Reading a Minibinder Interface on Phosphoribosylaminoimidazole Synthetase

A surface made largely of loops, with charged, polar and greasy groups side by side, poses a chemical problem: a binder must cover the nonpolar patches while compensating each polar group it takes away from water. Here that surface belongs to phosphoribosylaminoimidazole synthetase from Bacillus, and its partner is a 90-residue minibinder. All structures and outcomes below come from computation, with no assay behind them.

The target sequence is: MKVICINNKCNQFSDKRLKQGYTHDMILNLEVRKEYVVYGMSLSNGELDYQLLGENENMPSWYPAELFNVSDPLQPLEWYFADHRHIKETTIDYIWGYKELALEDSHAFGLIEREKKDMEIFLKRKAEIDEFMEL

The starting binder is: SNVNVRLRPSEDNGRPLTDVFIDVTPGDTAEDIADELDEILEEEEGSLLVIMFLPKGDDELTDVAQAAARRFMARNPAASRTVQFRFIFR

Predicted complex (target, then binder):
Amino acid sequence: MKVICINNKCNQFSDKRLKQGYTHDMILNLEVRKEYVVYGMSLSNGELDYQLLGENENMPSWYPAELFNVSDPLQPLEWYFADHRHIKETTIDYIWGYKELALEDSHAFGLIEREKKDMEIFLKRKAEIDEFMEL
Amino acid sequence: SNVNVRLRPSEDNGRPLTDVFIDVTPGDTAEDIADELDEILEEEEGSLLVIMFLPKGDDELTDVAQAAARRFMARNPAASRTVQFRFIFR
Repeated sequence: MKVICINNKCNQFSDKRLKQGYTHDMILNLEVRKEYVVYGMSLSNGELDYQLLGENENMPSWYPAELFNVSDPLQPLEWYFADHRHIKETTIDYIWGYKELALEDSHAFGLIEREKKDMEIFLKRKAEIDEFMEL
Repeated sequence: SNVNVRLRPSEDNGRPLTDVFIDVTPGDTAEDIADELDEILEEEEGSLLVIMFLPKGDDELTDVAQAAARRFMARNPAASRTVQFRFIFR
């Protein structure tokens, strides 16, 4: 799946987004009109996020889906879905993505903490997904 | 200040990138957090990714963290291109 950034500003974010920590004066590290590969999706309190590498990032972050249009709706063949409402270390309700992102309760949080094992998992899955999306 | 900060230096395509981890706890103020970020901005080269950890359901600490980010960006208007904030609730 690929998305094109249509907005990098937070000035029109809903109250739900503001409660996730965004402020109206923030500008996200995304280039408008740039295409990004999506490595996963999450739903948190009704808000959809894409996992992708923004500008000046070597590890992925969650970005509000309303900042993008879908340019390629094709999902990678080995994406999983999981219910994460039982996980205390996250606000994610539901998640879609590569195996470890969806099925290992600790992986999304381990990426945020820069755990070596989780960073290595992400780089492996990124390479597989990038190759798939090049076709 | 007593702000709990950890730095993780890194690179993206040969450009400096620093992860800044802040555990926001009771007693932290927006001023103290913003002052700490000002010091880091002066000392570090390249981009900063500021990851602020917050307890779930603590609206008061969330307001402190947001006010800190707003205060920091108001003091450092050029930082919008090189500093990013992430808020993680746990």

Each mutant is made from, and compared with, the current lead, which at first is the starting binder.

What does K56G, in a binder loop, do?

Result: Computed binding goes down sharply. K56 hydrogen-bonds to the backbone of target K88 and T90 and rests against T91. Glycine has no side chain to reach them and probably loosens the loop as well. The mutant has no reliable placement on the target.

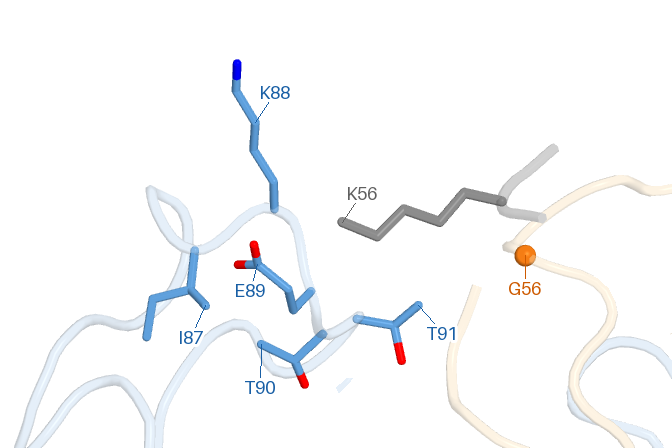
K56G is overlaid on the lead's pose near target I87, K88, E89, T90 and T91, with the old side chain gray, the new residue orange and the target's residues blue. The close-ups each come from a single predicted structure, whose polar contacts are dashed; the discussion ignores those that don't recur across predictions.

How does D19F, on the binder's second strand, fare?

Result: It is predicted to be very damaging. D19 lies against target R114 and forms a salt bridge with it. A phenyl ring can stack on arginine but cannot balance its charge, which may be why no convincing complex emerges.

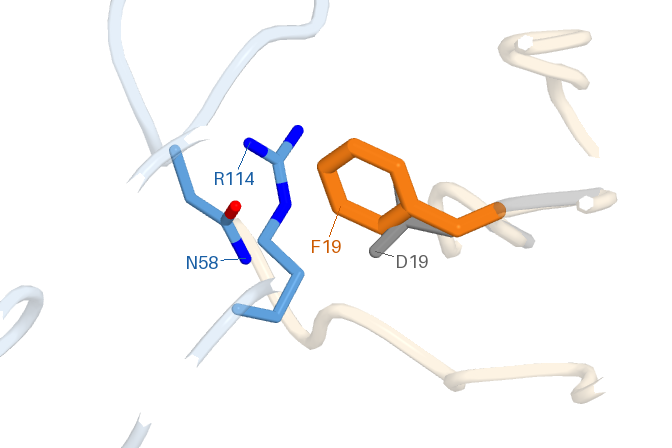
D19F is overlaid on the lead's pose beside target N58 and R114.

What follows from D12T/I51V/F85Y/F89D, all on binder strands?

Result: This mutant comes out far behind in the prediction. In the lead, D12 meets target N56, I51 grazes target I112 and R114, and F85 and F89 lean on target M26 and Q20, respectively. The new arrangement is too uncertain to read. Trading a ring for a carboxylate at 89 is the harshest change chemically, but its share cannot be separated.

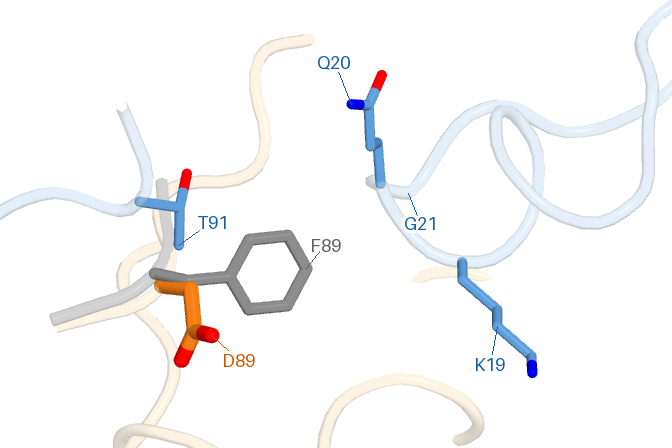
F89D is superimposed on the lead's pose near target K19, Q20, G21 and T91.

What happens with R90G, at the end of the binder's fourth strand?

Result: The mutation is expected to hurt badly. R90 lies against target E89 and F109 and pairs its charge with target E113. Glycine offers neither the long chain nor the charge, a likely reason the binder finds no dependable position.

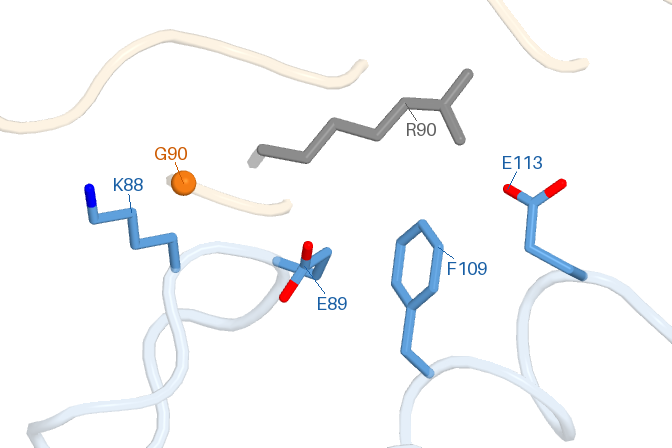
R90G is shown with target K88, E89, F109 and E113.

How does the strand mutant S10N/L17M/R86T/F87K compare?

Result: It is computed to be strongly unfavorable. Beforehand, S10 hydrogen-bonds to target N58, and L17 only skims that loop. R86 makes a salt bridge with target E57 and hydrogen bonds to target S61 and Y63, while F87 covers target G21 and M26. No trustworthy contacts can be assigned afterward. The two fourth-strand mutations are plausible causes, though neither is isolated.

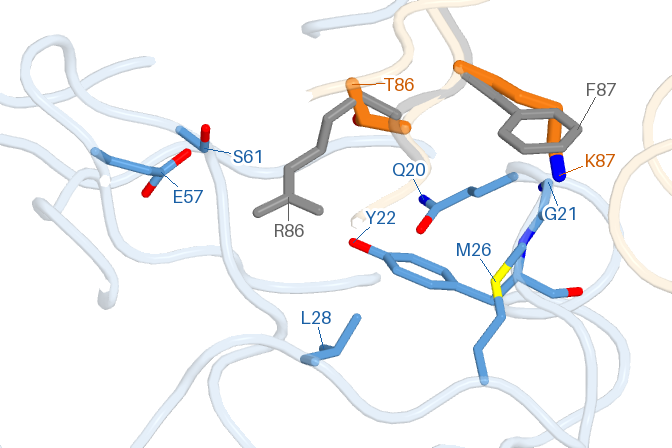
F87K and R86T are laid onto the lead's pose among target Q20, G21, Y22, M26, L28, E57 and S61.

What is the effect of R86E alone?

Result: Computed binding goes down steeply, and the binder's placement becomes uncertain. Glutamate puts a negative charge where arginine pairs with target E57, and it cannot donate hydrogen bonds to target S61 and Y63. Repulsion and lost bonds probably both contribute.

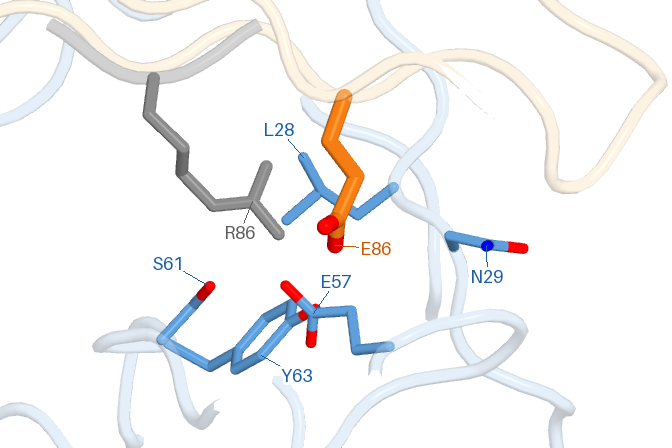
R86E is laid onto the lead's pose near target L28, N29, E57, S61 and Y63.

Where does E42D/A69P/R70E/S80P, spanning both binder helices and a loop, land?

Result: It finishes far behind in the prediction. R70 rests on target T23 and D25, whereas E70 has no steady partner. Position 42 has none either way. A69 brushes target M26, and P69 brushes target G21 and T23. P80 turns a glancing contact with target I27 into a backbone hydrogen bond and meets target D25. The binder shifts, losing contacts with target M119, N58 and N56. Proline within a helix and an acid near target D25 are both suspects.

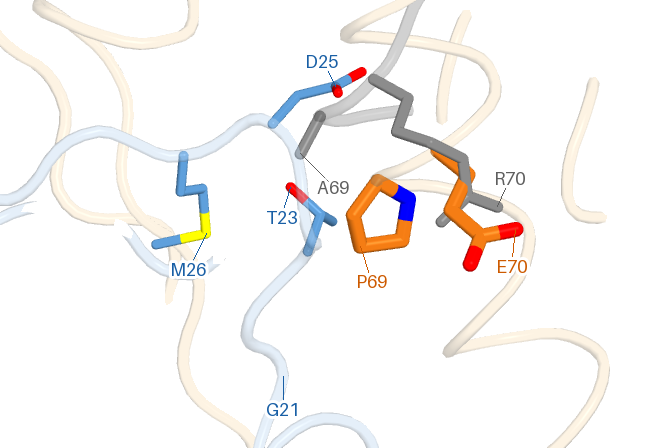
R70E and A69P appear with target G21, T23, D25 and M26.

What does F85V, on the fourth strand, do?

Result: Computed binding goes up, and this mutant becomes the current lead. F85 contacts target M26, while the smaller valine meets both G21 and M26. The binder shifts, bringing I51 onto target I112, Q66 onto target K19 and K56 to the backbone of target I87, at the cost of contacts with target M119, N58 and T91. Valine suits strands, and its size may let this one settle closer.

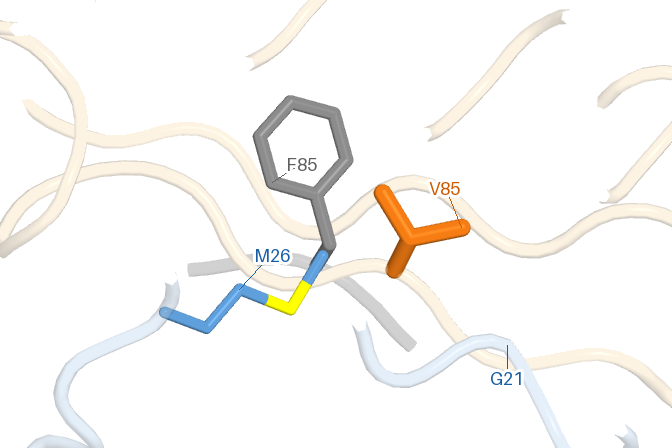
F85V is shown beside target G21 and M26.

With V85 in place, how does the loop mutation S80W fare?

Result: It is predicted to be severely damaging. S80 shares a backbone-to-backbone hydrogen bond with target I27. Tryptophan presses on I27 without that bond, and although R90 gains target F109, binder M73 and R81 lose target T23 and I27, respectively. The bulky ring seems to pry the loop away.

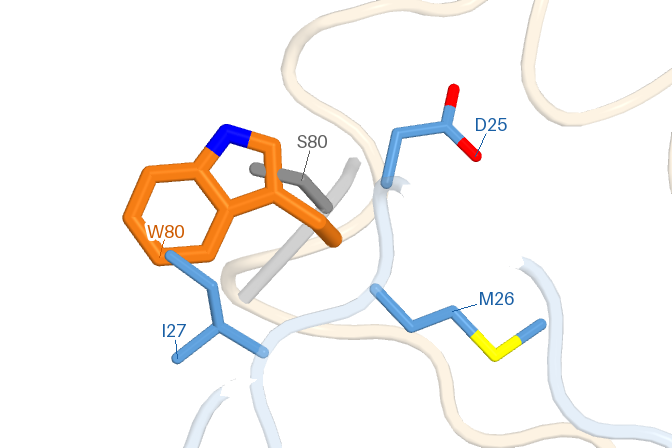
S80W is drawn with target D25, M26 and I27.

What comes of R15L/S80N/F87N/R90Y?

Result: The combination is expected to hurt greatly. In the lead, R15 hardly reaches target N56, but S80 bonds to target I27, and R90 contacts target E89 and pairs with E113. F87 lies across target K19, Q20 and G21, its backbone bonded to that of Q20. The mutant cannot be placed reliably, perhaps because the ring at 87 and the charge at 90 disappear together.

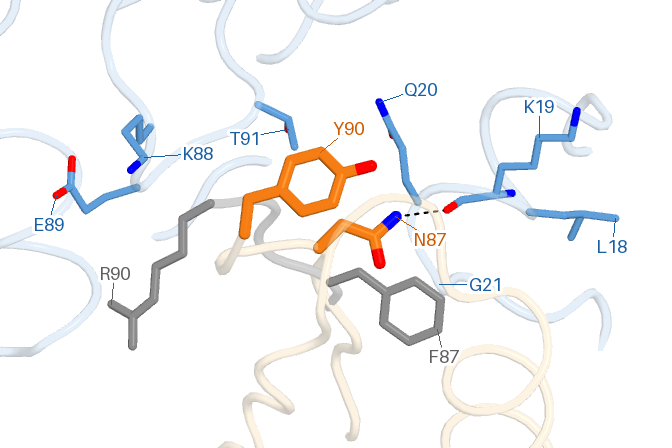
F87N and R90Y appear with target L18 to G21, K88, E89 and T91.

How does R8Q/R15E/I51L/F87S, one mutation per strand, compare?

Result: Computed binding goes far down, leaving no credible complex to inspect. R8 had support from target R114, I51 from target I112 and F87 from target K19 to G21, with R15 only near target N56. Replacing F87 with a polar residue again accompanies a large loss, which suggests the ring matters without proving it.

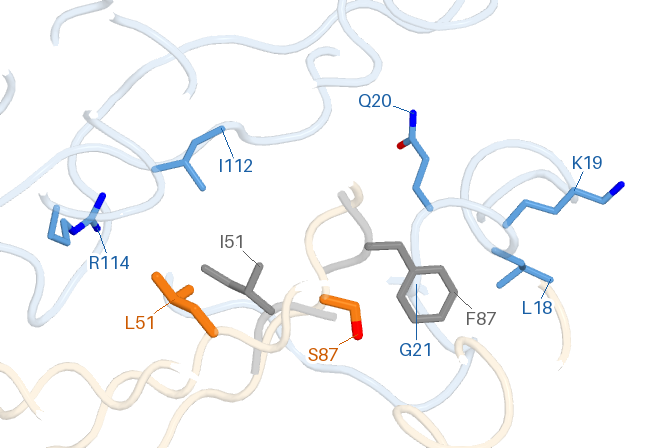
F87S and I51L appear with target L18 to G21, I112 and R114.

What happens when F53Y adds a hydroxyl on the third strand?

Result: The mutation is predicted to be advantageous and joins V85 in the current lead. In the preceding lead, F53 only grazes target I112 and E113. Tyrosine sits against target F109 and E113 and hydrogen-bonds to E113, so the gain plausibly comes from keeping a ring while adding a donor.

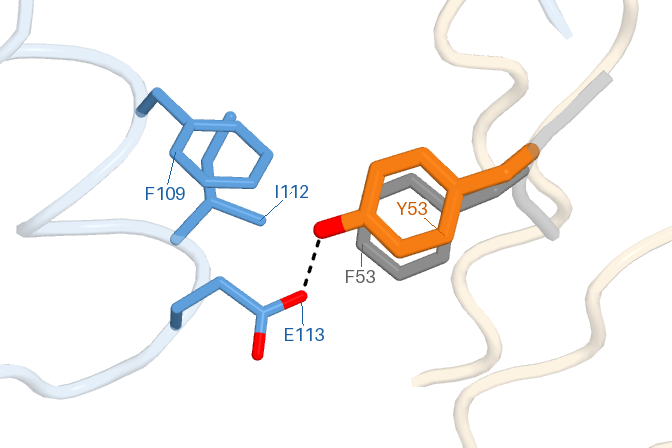
F53Y is shown with target F109, I112 and E113.

What does E11T, on the first strand, change?

Result: Computed binding stays about level, and the lead keeps E11. Its backbone hydrogen bond to target N58 disappears with threonine, which makes no lasting contact. That bond apparently contributes little.

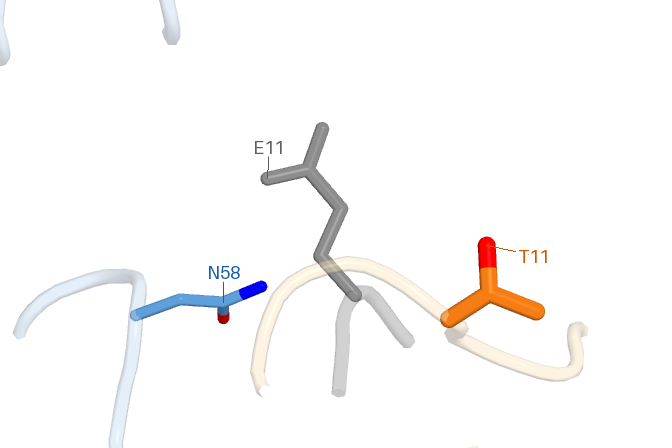
E11T is drawn beside target N58.

Where does the strand mutant D19P/L49M/V85F/F89L stand?

Result: It comes out behind in the prediction. P19 touches target R114 without the salt bridge, and F85 keeps target M26 but gives up G21. Position 49 drifts from the edge of target R114 toward N29, E57 and S61. L89 retains target T91, adding a backbone bond there and contact with Q20. As the binder shifts, R8 gains salt bridges to target E113 and E115, but I51, K56 and Q66 lose contacts. Reversing F85V probably explains part of the decline.

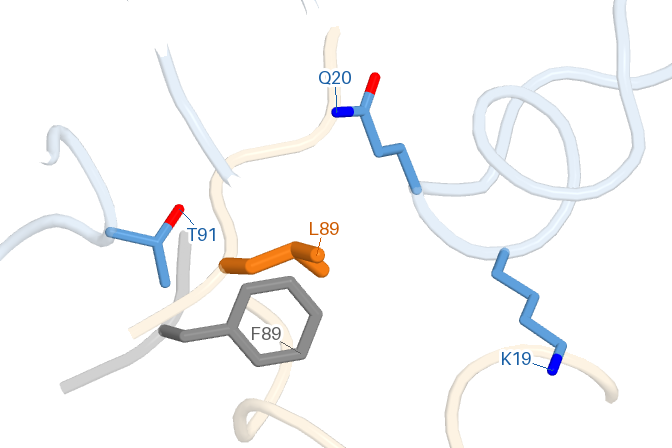
F89L is shown with target K19, Q20 and T91.

What is the effect of E11I/G27A/A69I/S80A?

Result: The set is predicted to be tolerated, with no clear gain, so the lead stands. I11 loses the bond to target N58, and binder loop position 27 remains out of contact. On the second helix, I69 firms up a faint contact with target T23 as M73 loses its own. A80 preserves the backbone bond to target I27, suggesting that small size matters more there than serine's hydroxyl.

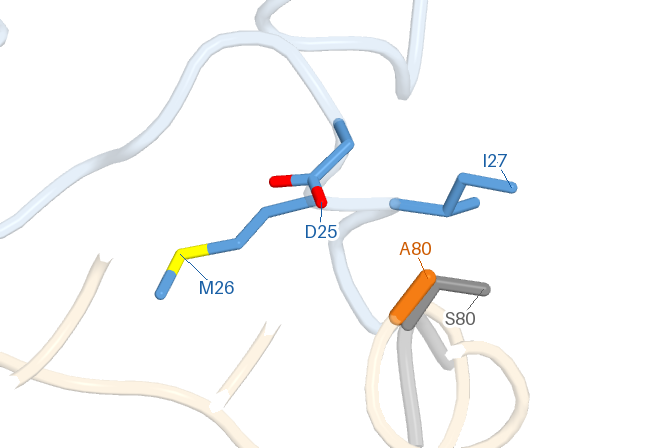
S80A is drawn with target D25, M26 and I27.

How does S10F/N13D/L49R/Y53F fare?

Result: It is computed to be favorable and becomes the current lead. On the first strand, S10 scarcely reaches target R114, while F10 nestles against M59, R114 and M119, whose methionines suit a ring. Loop residue D13 keeps target N56 and adds a backbone bond to N58. On the third strand, L49 only skims target R114, whereas R49 lies on target I112 and bonds to its backbone, despite the like charge of R114 nearby. F53 keeps target F109 but loses the bond to E113. Since tyrosine alone is predicted to help, the other mutations probably supply the gain, though none is isolated.

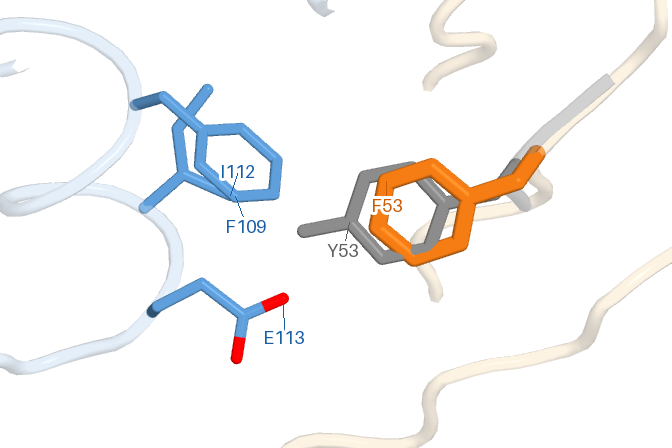
Y53F is shown with target F109, I112 and E113.

What does Q84L, on the fourth strand, do to this lead?

Result: Computed binding goes down heavily. Q84 has only faint contacts with target M26 and N29, and leucine has similarly faint ones with target Y22, L28, S61 and Y63. Farther off, F10 loses target R114 and M119, and R8 loses its bond to the backbone of target E113, although R8, F53 and K56 gain other contacts. The local contacts do not explain so large a drop.

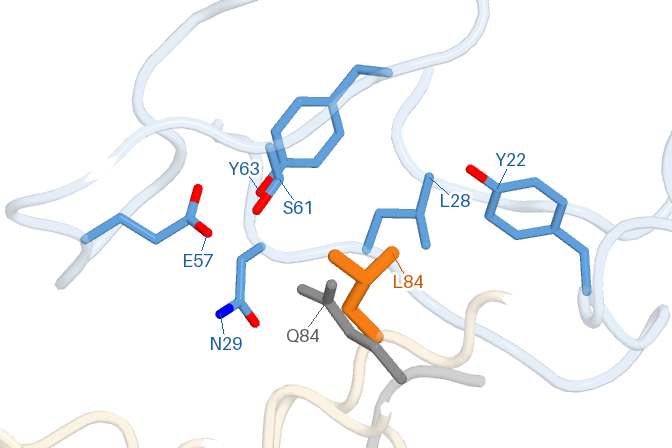
Q84L appears among target Y22, L28, N29, E57, S61 and Y63.

The best design overall carries S10F/N13D/L49R/F85V relative to the start, with position 53 back at phenylalanine. It comes out far ahead of the starting binder in the prediction, and its interface is modelled with confidence.

Its sequence is: SNVNVRLRPFEDDGRPLTDVFIDVTPGDTAEDIADELDEILEEEEGSLRVIMFLPKGDDELTDVAQAAARRFMARNPAASRTVQVRFIFR

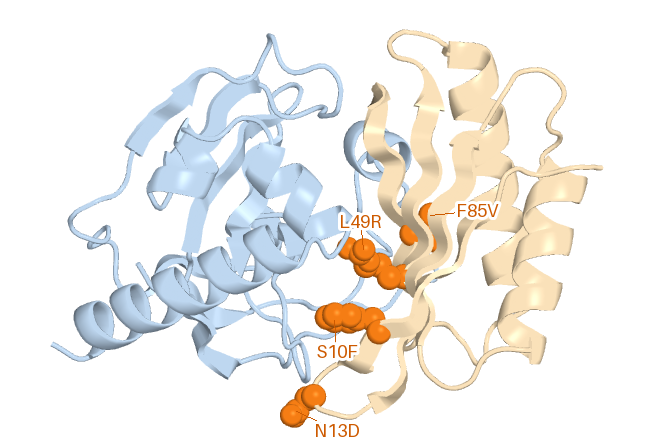
The whole final complex is shown with the target pale blue, the binder pale orange and the side chains that differ from the start as orange spheres.

For this target, the predictions favor a binder whose fourth strand carries a compact valine at 85 against target G21 and M26, and arginines at 86 and 90. In the final model, R86 hydrogen-bonds to target Y22 and the backbone of W62, and R90 rests on target E89. A ring at 87 along target K19 to G21 also appears useful, though that evidence comes only from combined mutations.

Around target F109 to R114, they favor an acid at binder position 19 and an aromatic residue at 53, where tyrosine leads in the single comparison. Binder F10, D13 and R49 are favored as a group. Position 80 appears to need a small residue that preserves the backbone bond to target I27, while position 11 accepts varied side chains. Lysine at 56 and glutamine at 84 are preferred to the replacements tried, although neither makes a firm contact in the final model.

The predictions disfavor glycine at binder positions 56 and 90, an acid at 86, phenylalanine at 19, leucine at 84, and bulky rings at 80 and 85. With less certainty, they also argue against polar residues at 87 and proline within the helix and strands that face the target.